Designing a minibinder against an RlpA-like protein

A methionine projects from a helix of the target, an RlpA-like protein with a double-psi beta-barrel domain, with a phenylalanine beside it. From there the site runs past a glycine-rich loop and a pair of aspartates to a proline and some basic side chains. The binder is a helical minibinder of 63 residues. All structures and outcomes here are model predictions, plausible but unmeasured.

Target: MNVLATSFADPADVAAFKRCKAKGKSDMACFKVGDNGIGKWGHNTAQEHTPMCALPRDVWKKAGKKGGDKVRVWRDNRSVVGILGDTMPLTANIKNGAGIDLNPAFAKALGFKPPFLTPVNWEWYTDVN

Starting binder: MLERLERILDVFFERRISSRGIPQWREFFGEPESEEELYELIERELKADYGEELEEIEREVDA

Predicted complex (target, then binder):
Amino acid sequence: MNVLATSFADPADVAAFKRCKAKGKSDMACFKVGDNGIGKWGHNTAQEHTPMCALPRDVWKKAGKKGGDKVRVWRDNRSVVGILGDTMPLTANIKNGAGIDLNPAFAKALGFKPPFLTPVNWEWYTDVN
Amino acid sequence: MLERLERILDVFFERRISSRGIPQWREFFGEPESEEELYELIERELKADYGEELEEIEREVDA
């Protein structure tokens, strides 16, 4: 698949959410300024070690995939395997052109610095052929 | 209306630890013209992912 990649669970957004919560505000109030980094299946997508991505709801449903399933993303001479950690809206409802979101670990491994909107290739990945 | 939508989302976020921040939702939807439109779009996407939970919340908010 050739798609535009964006970032999610960015450190600045997670830090803003945490600062807001430390002031005793509601989750709704803090989601207005940041993000808690927790994906649809409960993964901490903000963590710095595991590459995680998000894909549109129709994409992972049609493939019969779910959180934890492996995804290979590559561009140029870099190829990284990570896991599906979150969902995106239906493809038809995405207006910014994004086809995959990359967490900080995924972006770093591919050499991307947030913010970005840039072409990548991706595929479902299995450990054994 | 906006207040109802905010209450639904407020209850959802308190019960669910999984969500995107509002700014990221706004980016996905191409900067909707109003907060009401934005929250309607967010609610629609959440219904597709968490339909039973969100319907339960709607009933509680409307009670």
């Amino acid at each position: 698949m050739n798609v535009l990649a964006t970032s999610f669970a960015d450190p600045a957004d997670v830090a803003a959410f945490k600062r807001c919560k430390a002031k005793g505000k509601s989750d709704m109030a803090c989601f207005k300024v940041g993000d808690n980094g927790i994906g649809k299946w409960g993964h901490n997508t903000a963590q710095e070690h595991t590459p995680m991505c998000a894909l549109p709801r129709d994409v992972w449903k049609k493939a019969g995939k779910k959180g934890g399933d492996k995804v290979r993303v590559w561009r140029d001479n870099r190829s990284v395997v990570g896991i599906l950690g979150d969902t995106m809206p239906l493809t038809a409802n995405i207006k910014n052109g994004a086809g995959i979101d990359l967490n900080p670990a995924f972006a770093k491994a591919l050499g991307f610095k947030p913010p970005f909107l840039t072409p990548v290739n991706w595929e479902w990945y299995t450990d054994v052929n | 209306m906006l207040e109802r939508l905010e209450r639904i989302l407020d209850v959802f976020f308190e019960r669910r630890i999984s969500s995107r921040g509002i700014p990221q939702w706004r980016e996905f939807f191409g900067e909707p013209e109003s907060e009401e439109e934005l929250y309607e779009l967010i609610e629609r996407e959440l219904k597709a992912d968490y339909g039973e939970e969100l319907e339960e919340i709607e009933r509680e908010v409307d009670a």

Each variant is built on and compared with the reference, the best design so far.

1. E6D and F29I change binder Glu6, which grazes target Lys32, and Phe29, which rests on target Pro89. Introducing them is predicted to decrease affinity. No reliable pose emerges, and neither change can be singled out, so the starting design remains the reference.

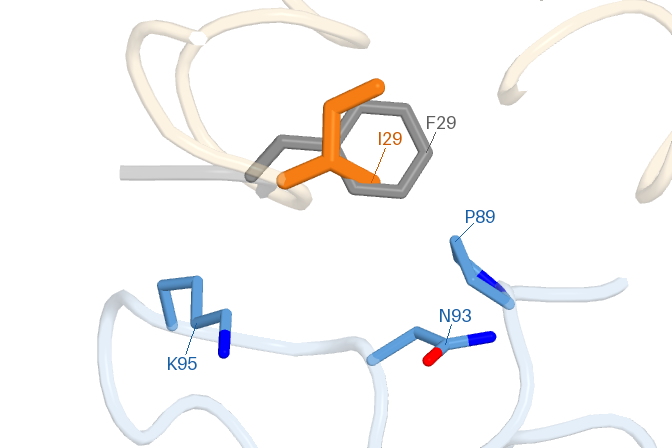
F29I near target Pro89, Asn93 and Lys95, with the old side chain gray, the new one orange and target residues blue. Dashes in these pictures mark polar contacts in a single prediction; the text goes by what most predictions agree on, which may be fewer bonds.

2. F29L alone replaces that same ring against target Pro89. The variant's computed affinity is about the same, and the reference stays. Leu29 only brushes target Asn93 and Lys95, while binder Phe28 loses target Ile94. An aromatic ring seems dispensable at position 29.

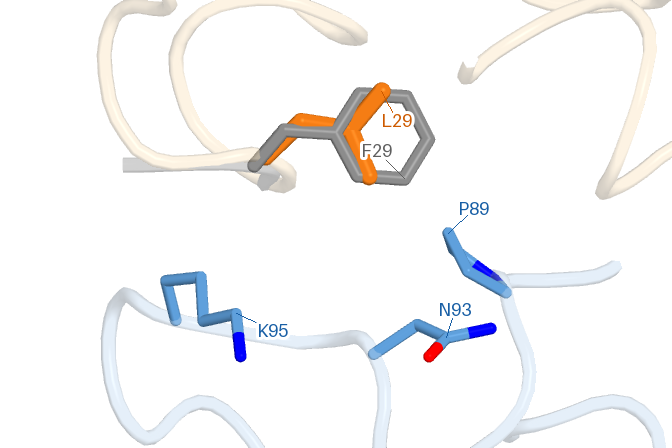
F29L with target Pro89, Asn93 and Lys95.

3. I17V, R20G, Q24V and E45K come together. Binder Ile17 and Gln24 hydrogen-bond to target Asn36 and Ser7, respectively. Arg20 forms salt bridges with target Asp86 and Asp101, and Glu45 with target Arg57. Following these changes, the binder is expected to bind far less tightly, and they are dropped. The pose is uncertain. Removing the arginine or putting lysine beside Arg57 could each be costly, but neither is isolated.

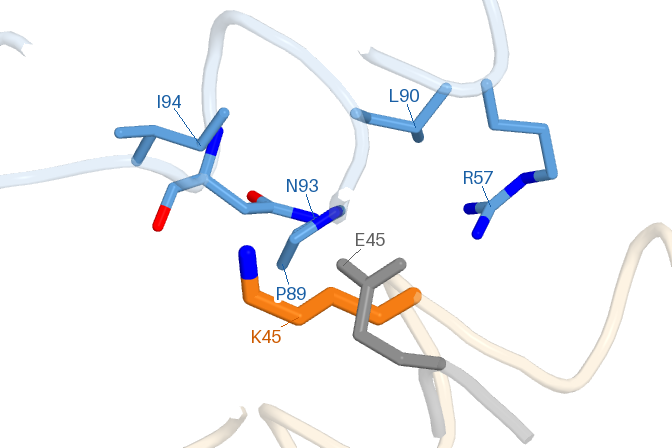
E45K, laid onto the reference pose, with target Arg57, Pro89, Leu90 and Asn93.

4. E37A trims a glutamate in the binder's third helix that has no lasting target contact. Taken on its own, it appears binding-neutral in the model and is not kept. Alanine makes no steady contact either, and the loss of binder Ile17's backbone bond to target Asn36 has no evident cost.

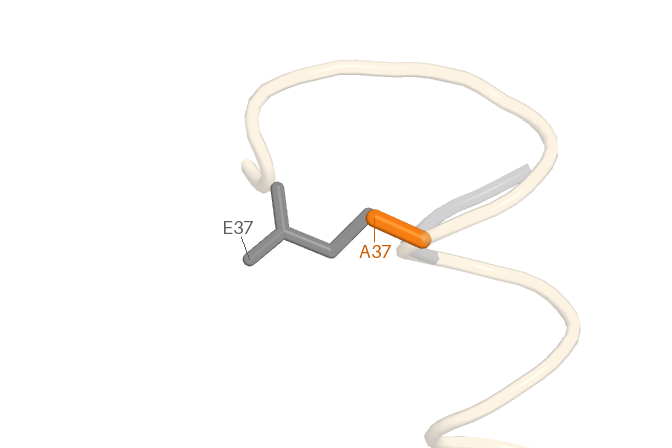
E37A, with no target residue close enough to be drawn.

5. E45A removes the binder glutamate that pairs with target Arg57, lies against Pro89 and hydrogen-bonds to Asn93 and the Leu90 backbone. Against the reference, it is predicted to leave binding essentially unchanged, so Glu45 stays. Ala45 touches only target Asn93, and the binder's loop rearranges, with Ser19 gaining a hydrogen bond to target Asp86. The glutamate's polar contacts may barely repay the cost of shedding water.

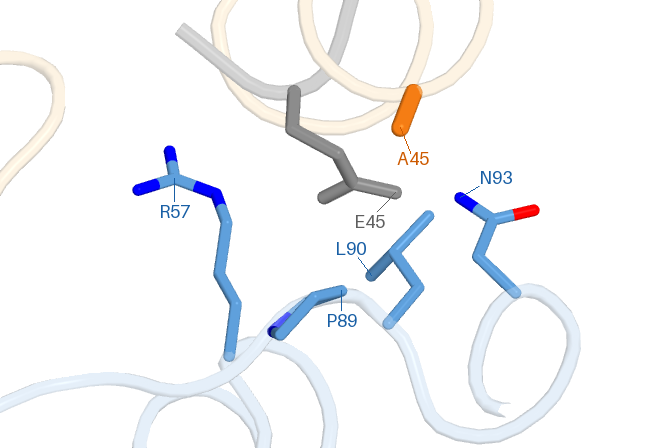
E45A with target Arg57, Pro89, Leu90 and Asn93.

6. P23Y and F28M alter the binder's second helix, where Pro23 touches target Lys32 and Phe28 sits against target Met88, Pro89 and Ile94. Following the pair, the modelled complex shows impaired binding, and both are discarded. With no dependable pose, contacts cannot explain the loss.

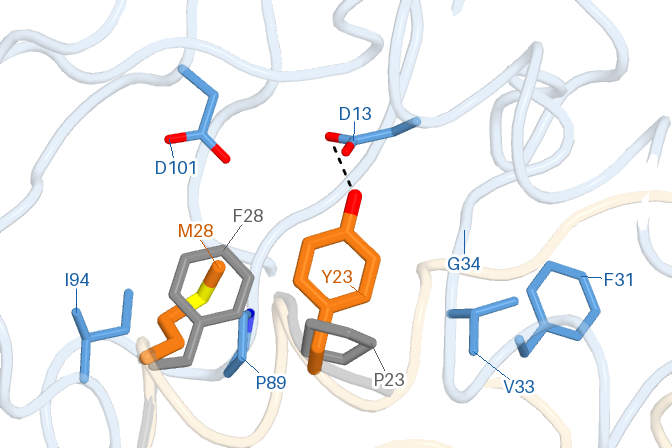
F28M and P23Y with target Asp13, Phe31, Pro89 and Ile94.

7. F13S replaces a ring in the binder's first helix that lies on target Met28 and Phe31. Introducing it decreases predicted affinity, so Phe13 stays. The model cannot place this variant with confidence, but a small polar serine would probably leave that hydrophobic patch poorly covered.

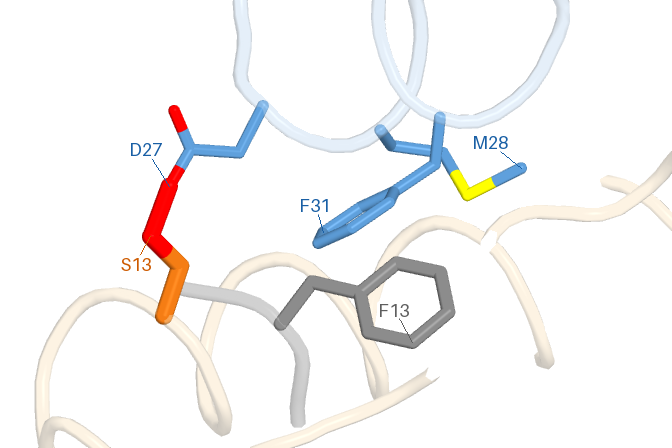
F13S with target Asp27, Met28 and Phe31.

8. D10N, S18G, I22G and F29W are combined. Binder Asp10 touches target Met28, Ser18 hydrogen-bonds to the backbone of target Ile38 and Gly39, Ile22 lies on target Phe31 and Lys32, and Phe29 meets target Pro89. The variant's predicted affinity is lower, and it is set aside. No pose is trustworthy. The glycines may remove packing and loosen the backbone, though any of the changes could be responsible.

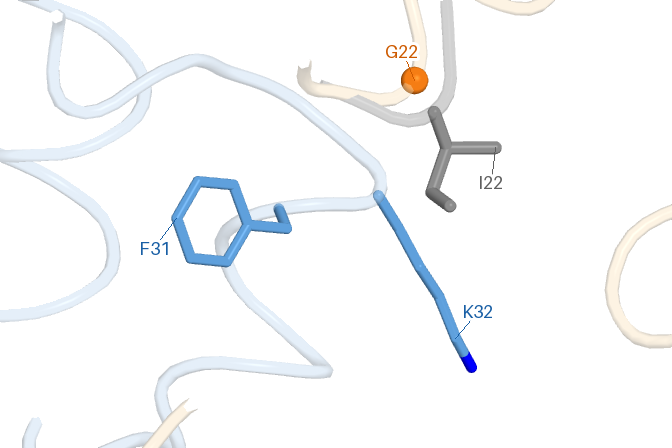
I22G with target Phe31 and Lys32.

9. E27F puts a ring where binder Glu27, in the second helix, just reaches target Asn96. Following this change, the binder is expected to bind far less tightly, and the reference stands. So slight a contact does not explain the loss, and there is no reliable new pose to inspect.

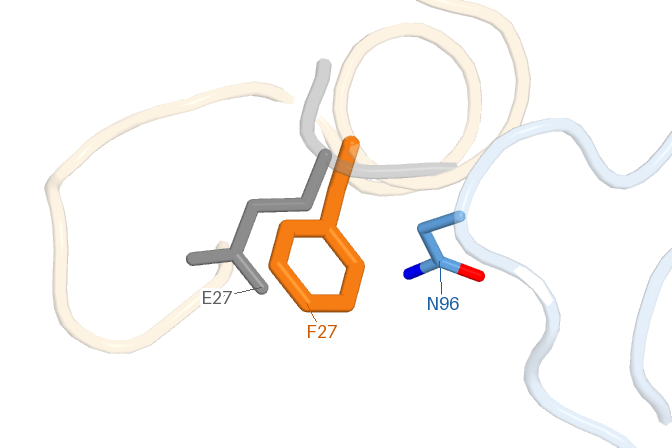
E27F with target Asn96.

10. D10L, E14D, I22V and F29S change binder Asp10 against target Met28, Glu14 at the edge of target Asp27, Ile22 on target Phe31 and Lys32, and Phe29 on target Pro89. Taken together, they appear to disfavor binding strongly in the model, and none is retained. The pose is unresolved; shrinking two hydrophobic side chains at once is one possible cause.

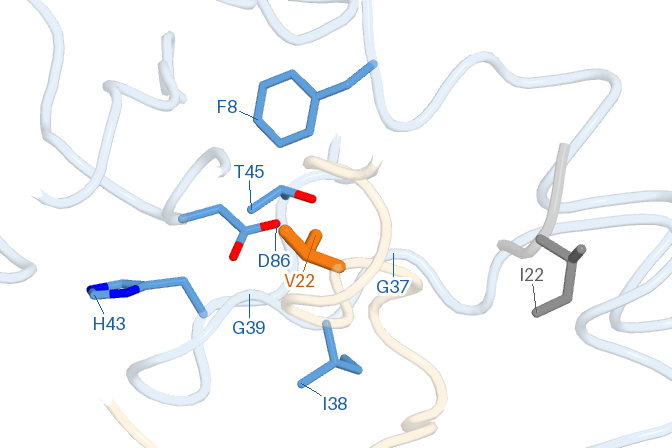
I22V, laid onto the reference pose, with target Phe8, Gly37, Ile38, Gly39 and Asp86.

11. D49L replaces an aspartate in the binder's third helix that forms salt bridges with target Lys40 and Arg57. Against the reference, it is predicted to give a better binder, and this variant becomes the reference. Leu49 packs against target Lys40, Arg57 and Thr87. Lysine and arginine have long nonpolar stems, and covering these probably pays better here than pairing with their charged tips.

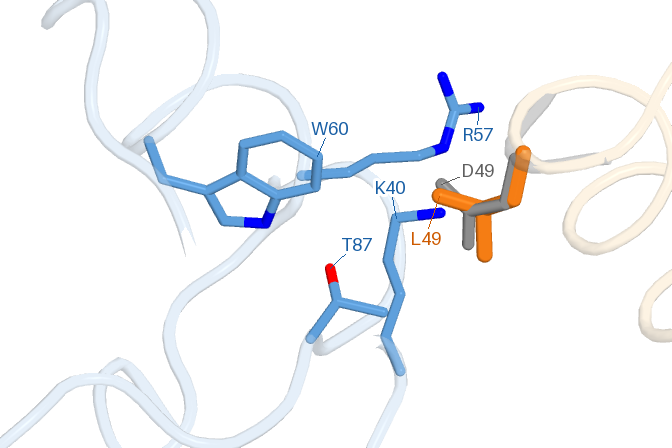
D49L with target Lys40, Arg57, Trp60 and Thr87.

12. S19P changes a binder loop serine that rests on target Phe31. Following it, the modelled complex shows greatly impaired binding, so the reference holds. Pro19 merely skims target Phe31 and Asp35, and binder Ser18 loses its bond to the target Gly39 backbone. Proline restricts the backbone, and the loop in this sequence apparently cannot accommodate it.

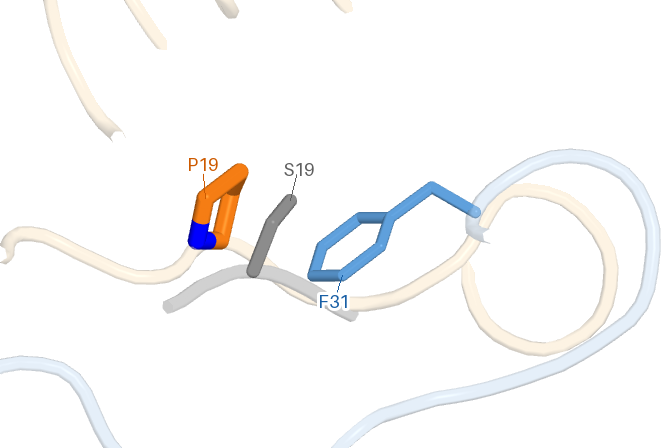
S19P with target Phe31.

13. F13S returns, now alongside Leu49, again removing the binder's ring from target Met28 and Phe31. Introducing it sharply decreases predicted affinity, and it is rejected. Ser13 hydrogen-bonds to target Asp27 instead, while binder Glu6 and Ile22 pick up Met28. These contacts seem a poor substitute for aromatic packing, consistent with variant 7.

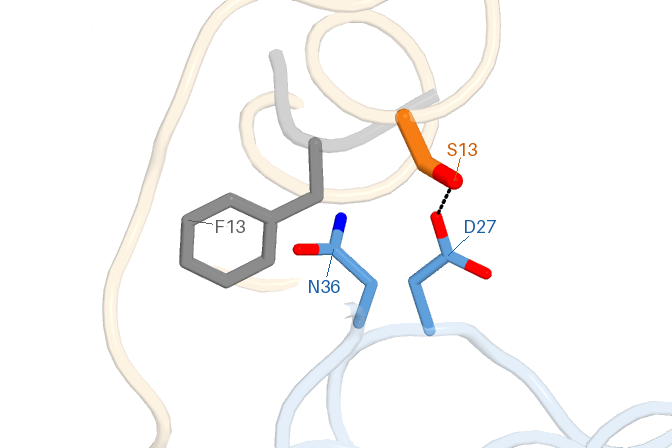
F13S, with the old binder laid onto the new pose, near target Asp27 and Asn36.

14. D10E, I17G, S19P and F28L come as a set. Binder Asp10 touches target Met28, Ile17 bonds through its backbone to target Asn36, Ser19 rests on target Phe31, and Phe28 meets target Met88, Pro89 and Ile94. The variant's predicted affinity is higher, and all four changes enter the reference. Glu10 keeps target Met28, and Leu28 keeps target Pro89, with backbone bonds to Lys95 and Asn96. Gly17 touches little, but Pro19 now nestles among target Phe8, Gly37, Ile38, Gly39 and Asp86, with a backbone bond to Ala9. Glycine may give the loop the freedom to seat a proline that fitted badly in variant 12, though its role is not isolated.

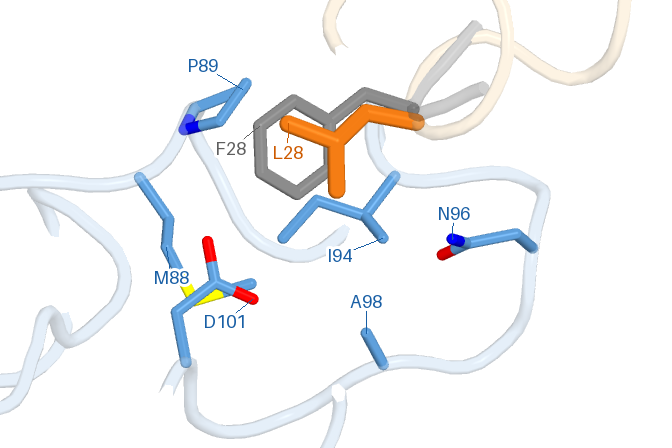
F28L with target Met88, Pro89, Ile94 and Asn96.

15. E14R and P23R replace binder Glu14, now close to the like charge of target Asp27, and Pro23, which touches target Lys32. Following both, the binder is expected to bind more tightly, and they are carried forward. Arg14 forms a salt bridge with target Asp27, and Arg23 with target Asp13. Matching these acids probably helps, although the two contributions cannot be separated and binder Glu10 now sits near Asp27 too.

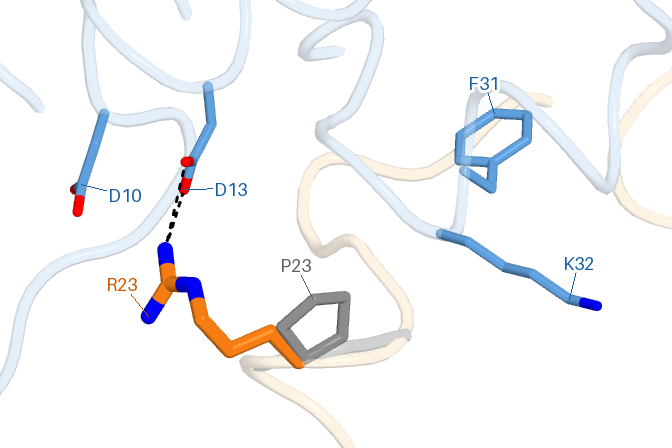
P23R with target Asp10, Asp13, Phe31 and Lys32.

16. P19S restores serine where the binder's proline fits between target Phe8, the Gly37 to Gly39 loop and Asp86. Taken on its own, it appears to disfavor binding in the model, so Pro19 stays. Ser19 hydrogen-bonds to target Asp86 and keeps Phe8 and Gly37, but no longer packs against Ile38 or Gly39. In this remodelled loop, proline's ring seems to fill the space better.

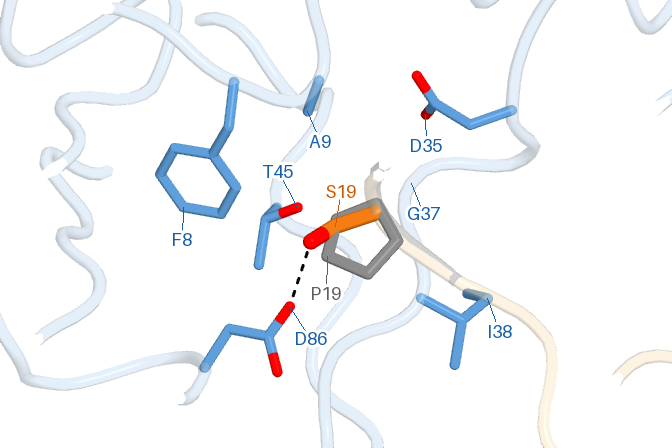
P19S with target Phe8, Ala9, Gly37, Ile38 and Asp86.

The best design is variant 15, predicted to bind far better than the start and with a confidently modelled interface. It carries D10E, E14R, I17G, S19P, P23R, F28L and D49L.

Final binder: MLERLERILEVFFRRRGSPRGIRQWRELFGEPESEEELYELIERELKALYGEELEEIEREVDA

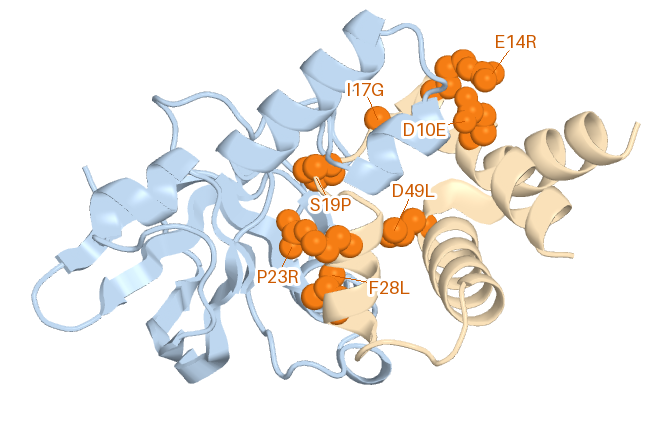
The final complex, with the target pale blue, the binder pale orange and side chains that differ from the start as orange spheres.

The predictions favor hydrophobic cover for target Met28 and Phe31, supplied by binder Leu9, Phe13, Ile22 and Tyr39, with the clearest evidence for Phe13. They favor leucine over aspartate at binder position 49, against target Lys40, Arg57 and Thr87. Arginines at binder positions 14 and 23, favored as a pair, meet target Asp27 and Asp13. Binder Arg20 pairs with target Asp86 and Asp101, though it is never changed alone. Proline suits binder position 19, but only with the accompanying changes that include Gly17.

Near target Pro89, binder Leu28 supplies packing, while position 29 tolerates leucine and position 45 alanine. The predictions argue against serine at binder position 13, phenylalanine at 27, and proline at 19 in the original loop.